User: The target is a MoaD/ThiS family protein from a Candidatus Bathyarchaeota archaeon: MELSSGSLSGDPMPIRVRVLLLGTFREASGRGEVELRLSTPKATVADVVGELVRAMGERLRRELIDPLSGTPLPTALILLNGVEINNLEGLETEILDGDTLTLLPVVHGG
The starting antibody Fv is: VH: EVQLVESGGGLVQPGGSLRLSCAASGLDLVLYRMSWVRQAPGKGLEWVSVFHFAQPLGNADSVKGRFTISRDNSKNTLYLQMNSLRAEDTAVYYCARNYLPPGMDVWGQGTTVTVSS VL: DIQMTQSPSSLSASVGDRVTITCRASQSISVQLNWYQQKPGKAPKLLIYAASSLQSGVPSRFSGSGSGTDFTLTISSLQPEDFAIYYCQEDYSSSREWTFGPGTKVDIK

This is the structural model for those sequences.
Amino acid sequence: MELSSGSLSGDPMPIRVRVLLLGTFREASGRGEVELRLSTPKATVADVVGELVRAMGERLRRELIDPLSGTPLPTALILLNGVEINNLEGLETEILDGDTLTLLPVVHGG
Amino acid sequence: EVQLVESGGGLVQPGGSLRLSCAASGLDLVLYRMSWVRQAPGKGLEWVSVFHFAQPLGNADSVKGRFTISRDNSKNTLYLQMNSLRAEDTAVYYCARNYLPPGMDVWGQGTTVTVSS
Amino acid sequence: DIQMTQSPSSLSASVGDRVTITCRASQSISVQLNWYQQKPGKAPKLLIYAASSLQSGVPSRFSGSGSGTDFTLTISSLQPEDFAIYYCQEDYSSSREWTFGPGTKVDIK
């Protein structure tokens, strides 16, 4: 139910985010792309990752969330609209409606 | 069912230390913003500290440099290390969860810290 | 830092009354305003999030409105279990340094 007749202008929610899941994240989740709808007027990359894991299940959680640190940062390269979040505000980078978040596994080299 | 249980409160002298614990059941603490909120006797609510994804995101100015929020992922437990305690730190301390940012929708019942000579 | 005020600080009312409590932010916080109810000796309970969204399990007599700096919590017909202290709280700051209002006590008349 998009855009109700009474909420067209100034409606701050939901925030809709397209998430691209690459490599082992695609395998773990069973899909390469998902749209998340966050029932909140303001969200960060951290919020999207949390909602993604809650929606997609335990296989993705195990691949994405590092068990020692408890964060996706050691395991994933995270791009917001093509820009690595380390060049922004990291996990606290604000997500806007319509943004695309890309998750690519970090391959640990020998 | 989702529960948060605080512990570690007690009577302590000024300048002392305490570590509060918040044990979670029915939820994975890693995935949520988690806060400590306190309430002095007869007073309102005061946000103290917040943690998300292994990042202690901030402390209230009144406790900065004295309190440290942390988490043990293996025990699904949030901590508040309180050092250099003062009489004004006397309060009930709650831990609380945000499901998806707006609002703290799950609260523990609180643990009482009394700082007195 | 965002300063939050509430009005009135206390009120007395009878069962069945319509009660209105206001909250004001020192700067625009869009709709990032939550309302909590707290009874003596109990933890706070979330009533309203995002200014006007009713939390699950909360009776429909509670409603919230406002955006920007001015917000209102309304109880359409006060019930005996509604005598409590009500707090507003902003979560506009990026997941840190959130501020509660000072509270409004609703007492039995």
């Amino acid at each position: 139910m998009e855009l109700s007749s009474g909420s067209l202008s100034g409606d701050p929610m939901p925030i809709r985010v397209r998430v691209l899941l690459l490599g082992t994240f695609r395998e773990a989740s069973g899909r390469g792309e998902v749209e998340l709808r966050l029932s909140t007027p303001k969200a960060t990359v951290a919020d999207v990752v949390g909602e993604l894991v809650r929606a997609m299940g335990e296989r993705l959680r195990r691949e994405l969330i590092d068990p020692l640190s408890g964060t996706p940062l050691p395991t994933a390269l995270i791009l917001l609209n093509g820009v690595e979040i380390n060049n922004l505000e990291g996990l606290e980078t604000e997500i806007l409606d319509g943004d695309t978040l890309t998750l690519l596994p970090v391959v640990h080299g020998g | 069912e989702v529960q948060l249980v605080e512990s570690g409160g007690g009577l302590v002298q000024p300048g002392g230390s305490l570590r509060l614990s918040c044990a979670a059941s029915g939820l994975d603490l890693v995935l949520y913003r988690m806060s400590w909120v306190r309430q002095a006797p007869g007073k309102g609510l005061e946000w103290v500290s917040v943690f998300h994804f292994a990042q202690p995101l901030g402390n209230a100015d009144s406790v900065k440099g004295r309190f440290t929020i942390s988490r043990d992922n293996s025990k699904n437990t949030l901590y508040l290390q309180m050092n250099s305690l003062r009489a004004e730190d006397t309060a009930v301390y709650y831990c609380a969860r945000n499901y998806l940012p707006p609002g703290m929708d799950v609260w523990g019942q609180g643990t009482t810290v009394t700082v007195s000579s | 830092d965002i300063q939050m005020t509430q009005s009135p600080s206390s009120l007395s009312a009878s069962v069945g009354d319509r009660v209105t409590i206001t909250c004001r932010a020192s700067q625009s916080i869009s709709v990032q305003l939550n309302w909590y109810q707290q009874k003596p000796g109990k933890a706070p309970k979330l009533l309203i999030y995002a200014a006007s969204s009713l939390q699950s399990g909360v009776p429909s007599r509670f409603s919230g409105s406002g955006s920007g700096t001015d917000f209102t919590l309304t109880i359409s017909s006060l019930q005996p279990e509604d005598f409590a202290i009500y707090y507003c709280q902003e979560d506009y700051s990026s997941s840190r340094e959130w501020t509660f209002g000072p509270g409004t006590k609703v007492d039995i008349k």
Where does it sit?

Advisor: It covers helical residues from A46 to R61, the strand residue L38, and loops around P12, T40, P72 and E92. Numbering runs sequentially along each chain; binder residues carry VH or VL, and target residues have no prefix. All the structures and binding effects here are computed, not measured.

User: Which binds more strongly, VH H52D/VL Q32Y or the starting sequence?

Advisor: VH H52, in CDR-H2, rests on A46, and VL Q32, in CDR-L1, on P41 and K42. The starting sequence is predicted to bind far more strongly and remains the parent. The variant has no reliable pose. Aspartate may be repelled by nearby D47, but the two mutations cannot be separated here.

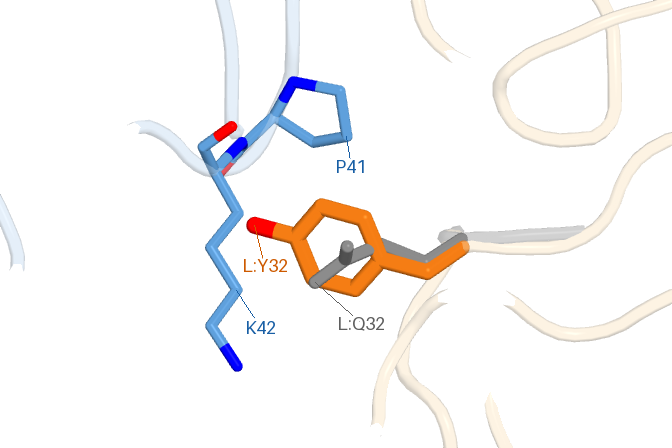
VL Q32Y overlaid on the parent pose by P41 and K42, with the old side chain gray, the new one orange and target residues blue. Here and below, any dashes link polar atoms that lie close in one sampled model; the text follows the consensus of the predictions, so the two can differ.

User: Is the binder improved by VH R33Y/F53L?

Advisor: VH R33, in CDR-H1, hydrogen-bonds to T44 and forms a salt bridge with D47; VH F53 lies against A46, V49, T71 and P72. It appears not: predicted binding worsens sharply, with no dependable pose. Losing either the charge pair or the broad aromatic surface could be responsible.

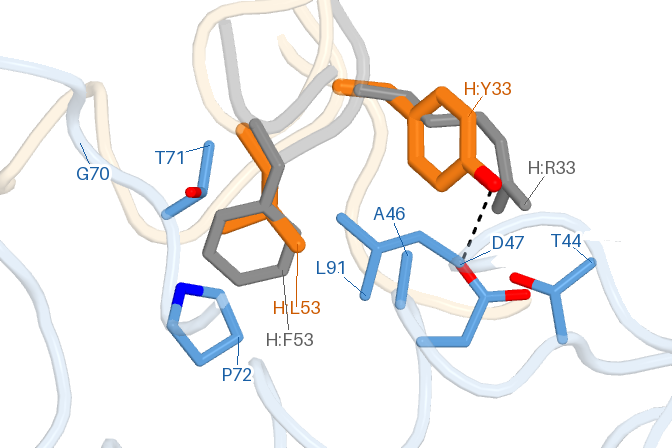
VH R33Y/F53L with T44, A46, D47, T71 and P72.

User: Is VH L57V/L100D positive, negative or null for affinity?

Advisor: VH L57, in CDR-H2, touches E92, and VH L100, in CDR-H3, meets L38 and T40. The prediction is strongly negative, and the placement becomes uncertain. Aspartate plausibly suits this patch poorly, with D47 and E51 close by, though the shorter valine may also contribute.

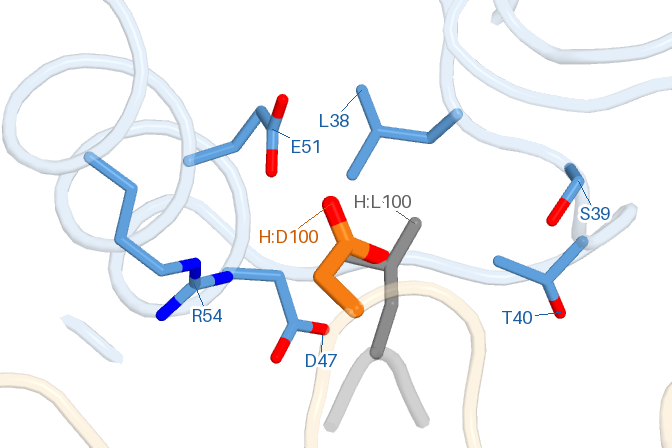
VH L100D near L38, T40, D47 and E51.

User: Would VH R33Y/VL V31I raise or lower binding?

Advisor: VH R33 engages T44 and D47, while VL V31 sits against P12 and P41. The pair is expected to lower it greatly, leaving no convincing pose. Both variants containing VH R33Y fare this way, which suggests that D47 needs its positive partner.

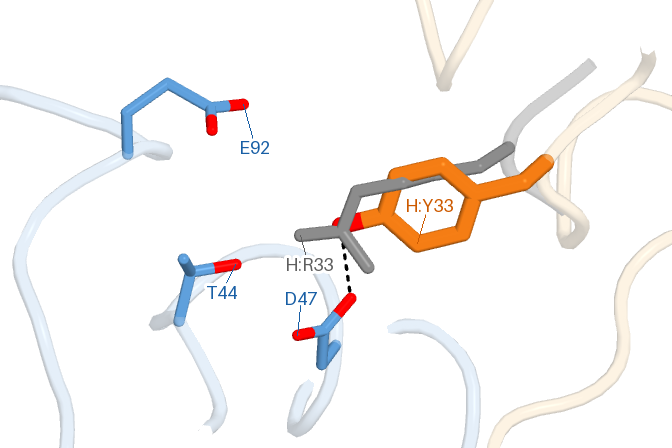
VH R33Y beside T44, D47 and E92.

User: How does VH F53Y/L57I affect recognition of the target?

Advisor: VH F53 occupies the patch between A46 and P72, and VH L57 contacts E92. Predicted recognition suffers. The tyrosine hydrogen-bonds to the G50 backbone and reaches L91 but loses V49, while the isoleucine only grazes E92. VH P101 also leaves T40 and D47, although neighbouring residues gain contacts. The new hydrogen bond apparently cannot repay the lost packing.

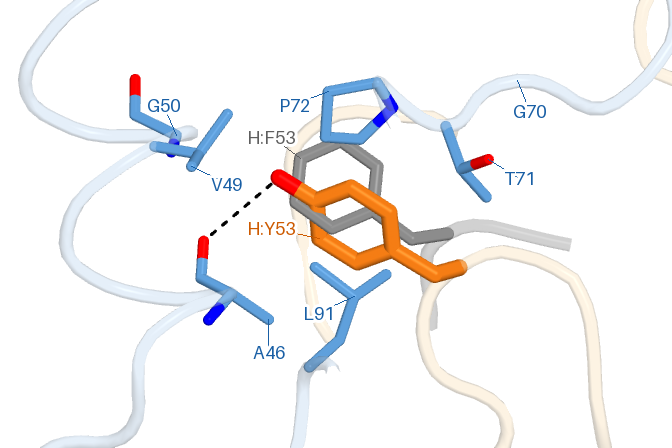
VH F53Y among A46, V49, G50, P72 and L91.

User: How does VH L31F/A54S rank against the parent sequence?

Advisor: VH L31 nestles against V53 and R54, with a backbone hydrogen bond to R54; VH A54 brushes S69, G70 and T71. The parent sequence looks far stronger in the predictions, which cannot place the variant reliably. A phenyl ring may be too bulky against the helix, though serine could share the blame.

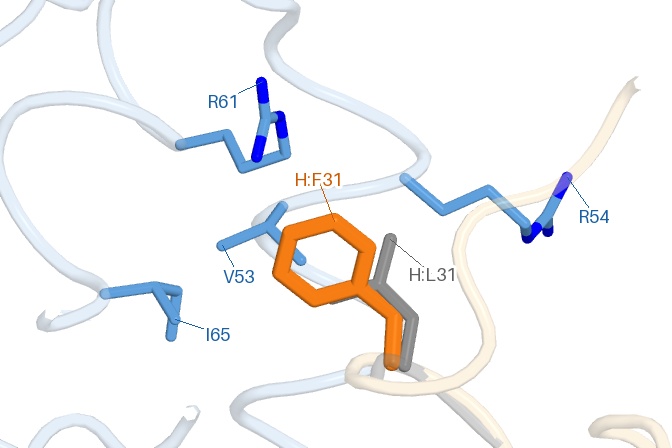
VH L31F near V53, R54, R61 and I65.

User: Does VH H52D/VL S94P improve the binder?

Advisor: VH H52 contacts A46, and VL S94, in CDR-L3, lightly touches K42. Apparently not: modelled binding is much worse, without a settled pose. This second loss with VH H52D fits repulsion from D47, but proline could also distort its loop.

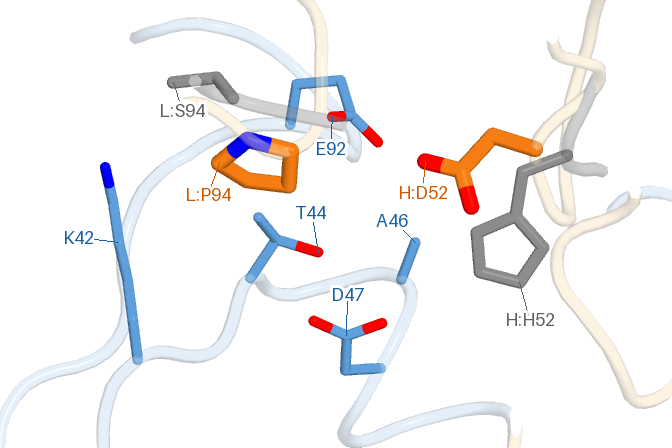
VH H52D/VL S94P overlaid on the parent pose near K42, A46 and D47.

User: How would you rate VH F53Q/VL V31M for affinity?

Advisor: VH F53 covers A46, V49, T71 and P72, and VL V31 meets P12 and P41. The computed effect is strongly negative, and no trustworthy pose emerges. Flexible, polar glutamine is probably a poor substitute for a ring on this largely nonpolar patch; the methionine's share is unknown.

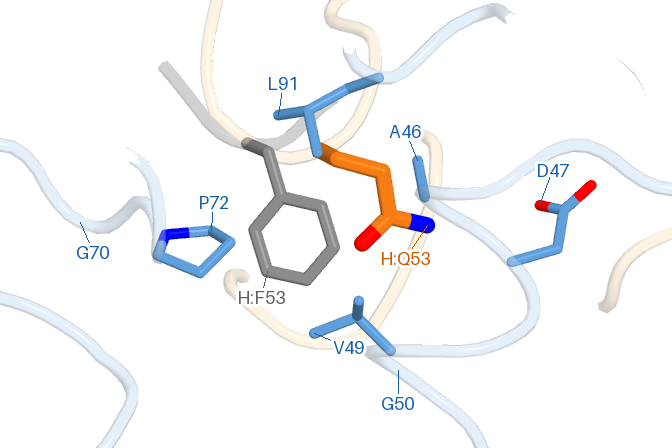
VH F53Q overlaid on the parent pose near A46, V49, P72 and L91.

User: Should VH F53V/P101D raise binding or lower it?

Advisor: VH F53 spans the same patch, while VH P101 lies on T40 and D47. The prediction is a steep fall, with no clear pose. Valine may leave space unfilled, and aspartate would both remove proline's rigidity and bring negative charge toward D47.

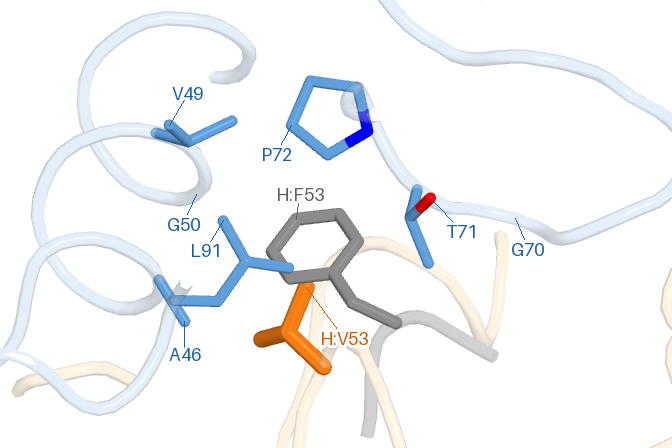
VH F53V with A46, V49, T71 and P72.

User: What happens to recognition with VH N98I/Y99D?

Advisor: In CDR-H3, VH N98 has no steady target contact, while VH Y99 leans on R54 and hydrogen-bonds to it through the backbone. Predicted recognition suffers badly. The isoleucine stays out of contact. The aspartate forms a salt bridge with R54 but sits close to E51, and VH P101 loses T40 and D47. Repulsion and lost packing probably outweigh the new charge pair.

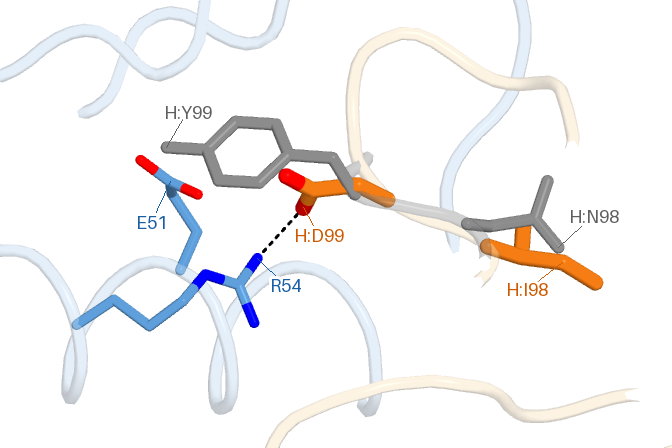
VH N98I/Y99D with E51 and R54.

User: Which is stronger, VH Y99R/VL Y49H or the parent sequence?

Advisor: VH Y99 rests on R54, and the framework residue VL Y49 skims S39. The parent sequence is predicted to bind more strongly. The arginine lands near the like-charged R54, and the histidine makes no lasting contact. With E51 and R54 both adjacent, either charge at VH 99 seems to meet a repelling neighbour.

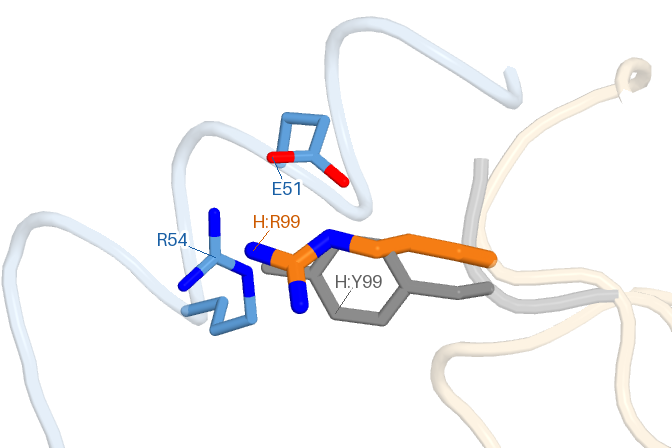
VH Y99R beside E51 and R54.

User: Is VH L57F/VL Y92F an improvement?

Advisor: VH L57 touches E92, and VL Y92 makes a backbone hydrogen bond to K42. It appears not: predicted binding drops sharply, and the pose is unresolved. Phenylalanine could keep that backbone bond, so crowding at VH 57 is one possibility, but the contacts do not settle it.

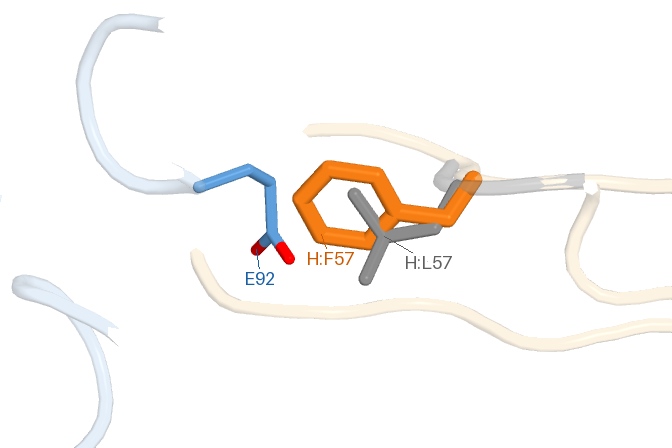
VH L57F next to E92.

User: Is VH F53T/P102Y positive, negative or null?

Advisor: VH F53 fills the patch by V49 and P72, and VH P102 contacts T40. The predicted effect on affinity is strongly negative, with no credible pose. Threonine offers little nonpolar surface, and replacing proline may reshape CDR-H3.

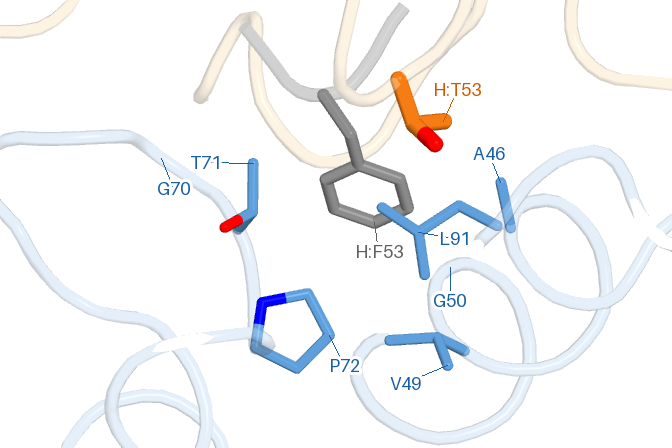
VH F53T with A46, V49, T71 and P72.

User: Would VH F53W/P102H be expected to raise or lower binding?

Advisor: The original residues again rest on the V49 patch and on T40, respectively. Binding most likely falls a long way, and the model finds no firm pose. Tryptophan may be too large, although the loss of VH P102, shared with the previous variant, could also explain it.

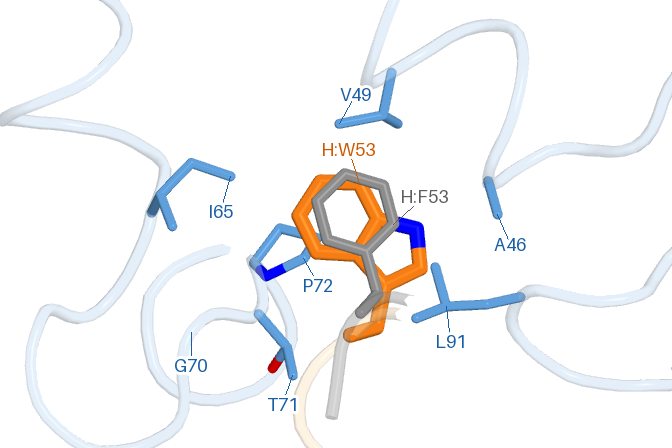
VH F53W near A46, V49, I65 and P72.

User: Can you help me understand the effect of VH Q55R/VL S95K on recognition?

Advisor: VH Q55 just reaches L91 and E92, and VL S95 has no persistent target contact. Computed recognition suffers greatly, and the variant cannot be placed with confidence. Such marginal contacts do not explain the loss.

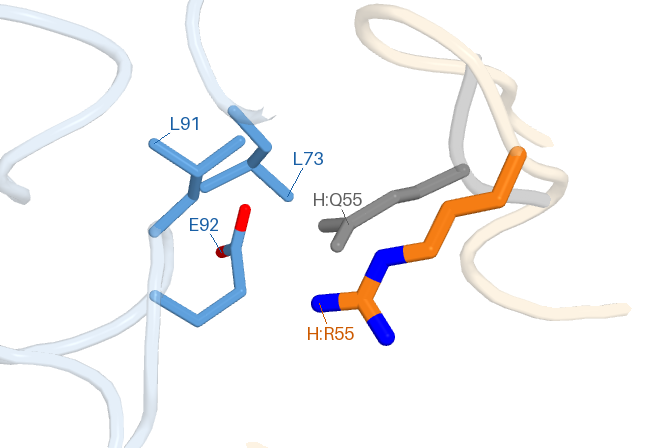
VH Q55R near L73, L91 and E92.

User: How does VH Y32E/VL Y92Q compare with the parent sequence?

Advisor: VH Y32 lies against R54, and VL Y92 bonds to K42 through its backbone. The variant is predicted to bind more strongly and becomes the parent sequence. The glutamate forms a salt bridge with R54, and the glutamine keeps the K42 bond. VH L31 and VH Y99 lose their backbone bonds to R54, and VH P101 leaves D47. The charge pair plausibly outweighs these losses, though neither mutation is tested alone.

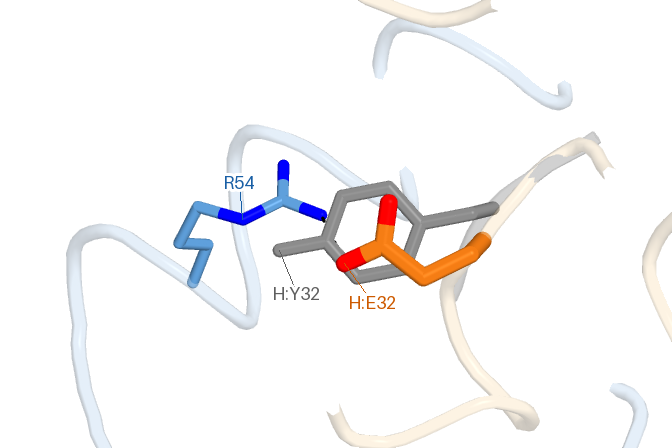
VH Y32E beside R54.

User: Is this new parent improved by VH V30L/L31Q?

Advisor: Here VH V30 grazes R61, I65 and G70, and VH L31 contacts V53. It seems not: predicted binding is far worse, with no reliable pose. Polar glutamine may be a poor partner for V53, or the larger leucine may crowd the loop.

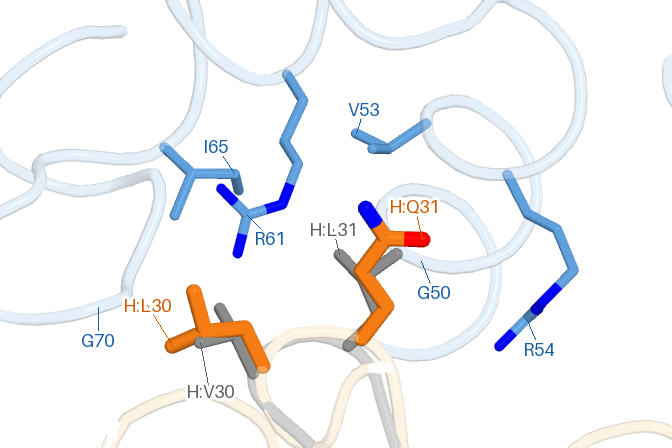
VH V30L/L31Q overlaid on the parent pose near V53, R54, R61, I65 and G70.

User: How would you rate VH L31I/VL Q32Y for affinity?

Advisor: In the parent sequence, VH L31 touches V53 and VL Q32 touches K42. The prediction is positive, so both mutations are kept. The isoleucine covers V53 and R54, and the tyrosine covers P41 and K42. VH F53 also gains L91, and VL R96 forms a salt bridge with E92. Broader packing is the likely reason. VL Q32Y also appears in the first variant, so that loss may reflect VH H52D or the different background.

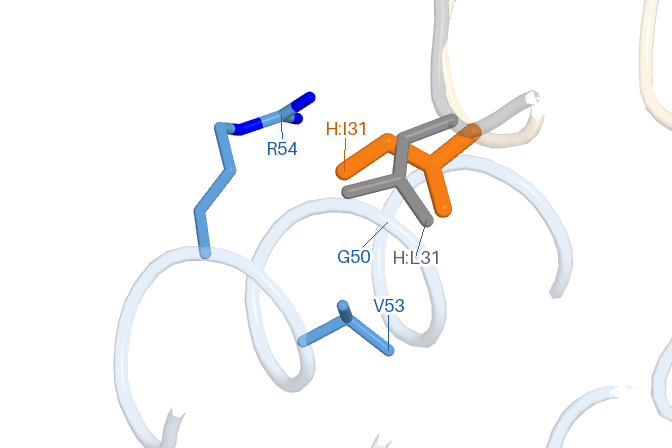
VH L31I with G50, V53 and R54.

User: Which design is best overall?

Advisor: The one carrying VH L31I/Y32E and VL Q32Y/Y92Q: VH: EVQLVESGGGLVQPGGSLRLSCAASGLDLVIERMSWVRQAPGKGLEWVSVFHFAQPLGNADSVKGRFTISRDNSKNTLYLQMNSLRAEDTAVYYCARNYLPPGMDVWGQGTTVTVSS VL: DIQMTQSPSSLSASVGDRVTITCRASQSISVYLNWYQQKPGKAPKLLIYAASSLQSGVPSRFSGSGSGTDFTLTISSLQPEDFAIYYCQEDQSSSREWTFGPGTKVDIK
It is predicted to bind better than the start, with moderate confidence in its interface.

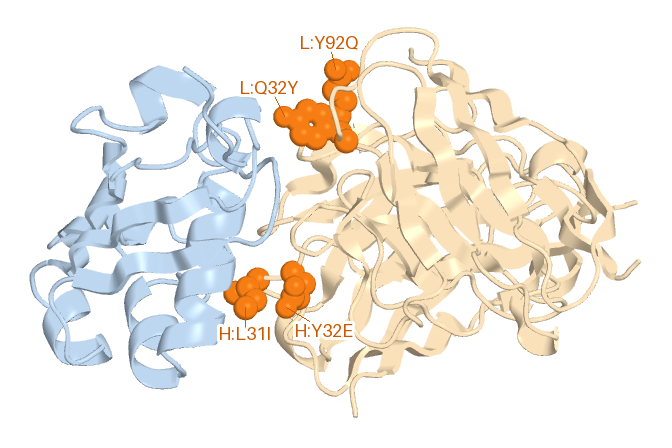
The final complex, with the target pale blue, the binder pale orange and the changed side chains as orange spheres.

User: What does this target want from a binder?

Advisor: The predictions favor complementary charges along the helical face: VH R33 for D47, VH E32 for R54 and VH D28 for R61, with VL R96 meeting the loop residue E92. They favor phenylalanine at VH 53, against A46, V49, T71, P72 and L91, and a medium aliphatic side chain at VH 31, against V53. In CDR-H3, neutral VH Y99 suits the space by E51 and R54, while VH L100 and VH P101 cover the L38 and T40 area. VL Y32 supplies a ring for P41 and K42.

They disfavor aspartate at VH 52, 100 or 101, near the target's acidic residues, either charge at VH 99, and the replacements tried for VH R33, F53, L57 and P102. Because every variant changes two residues, these single-position preferences remain inferences.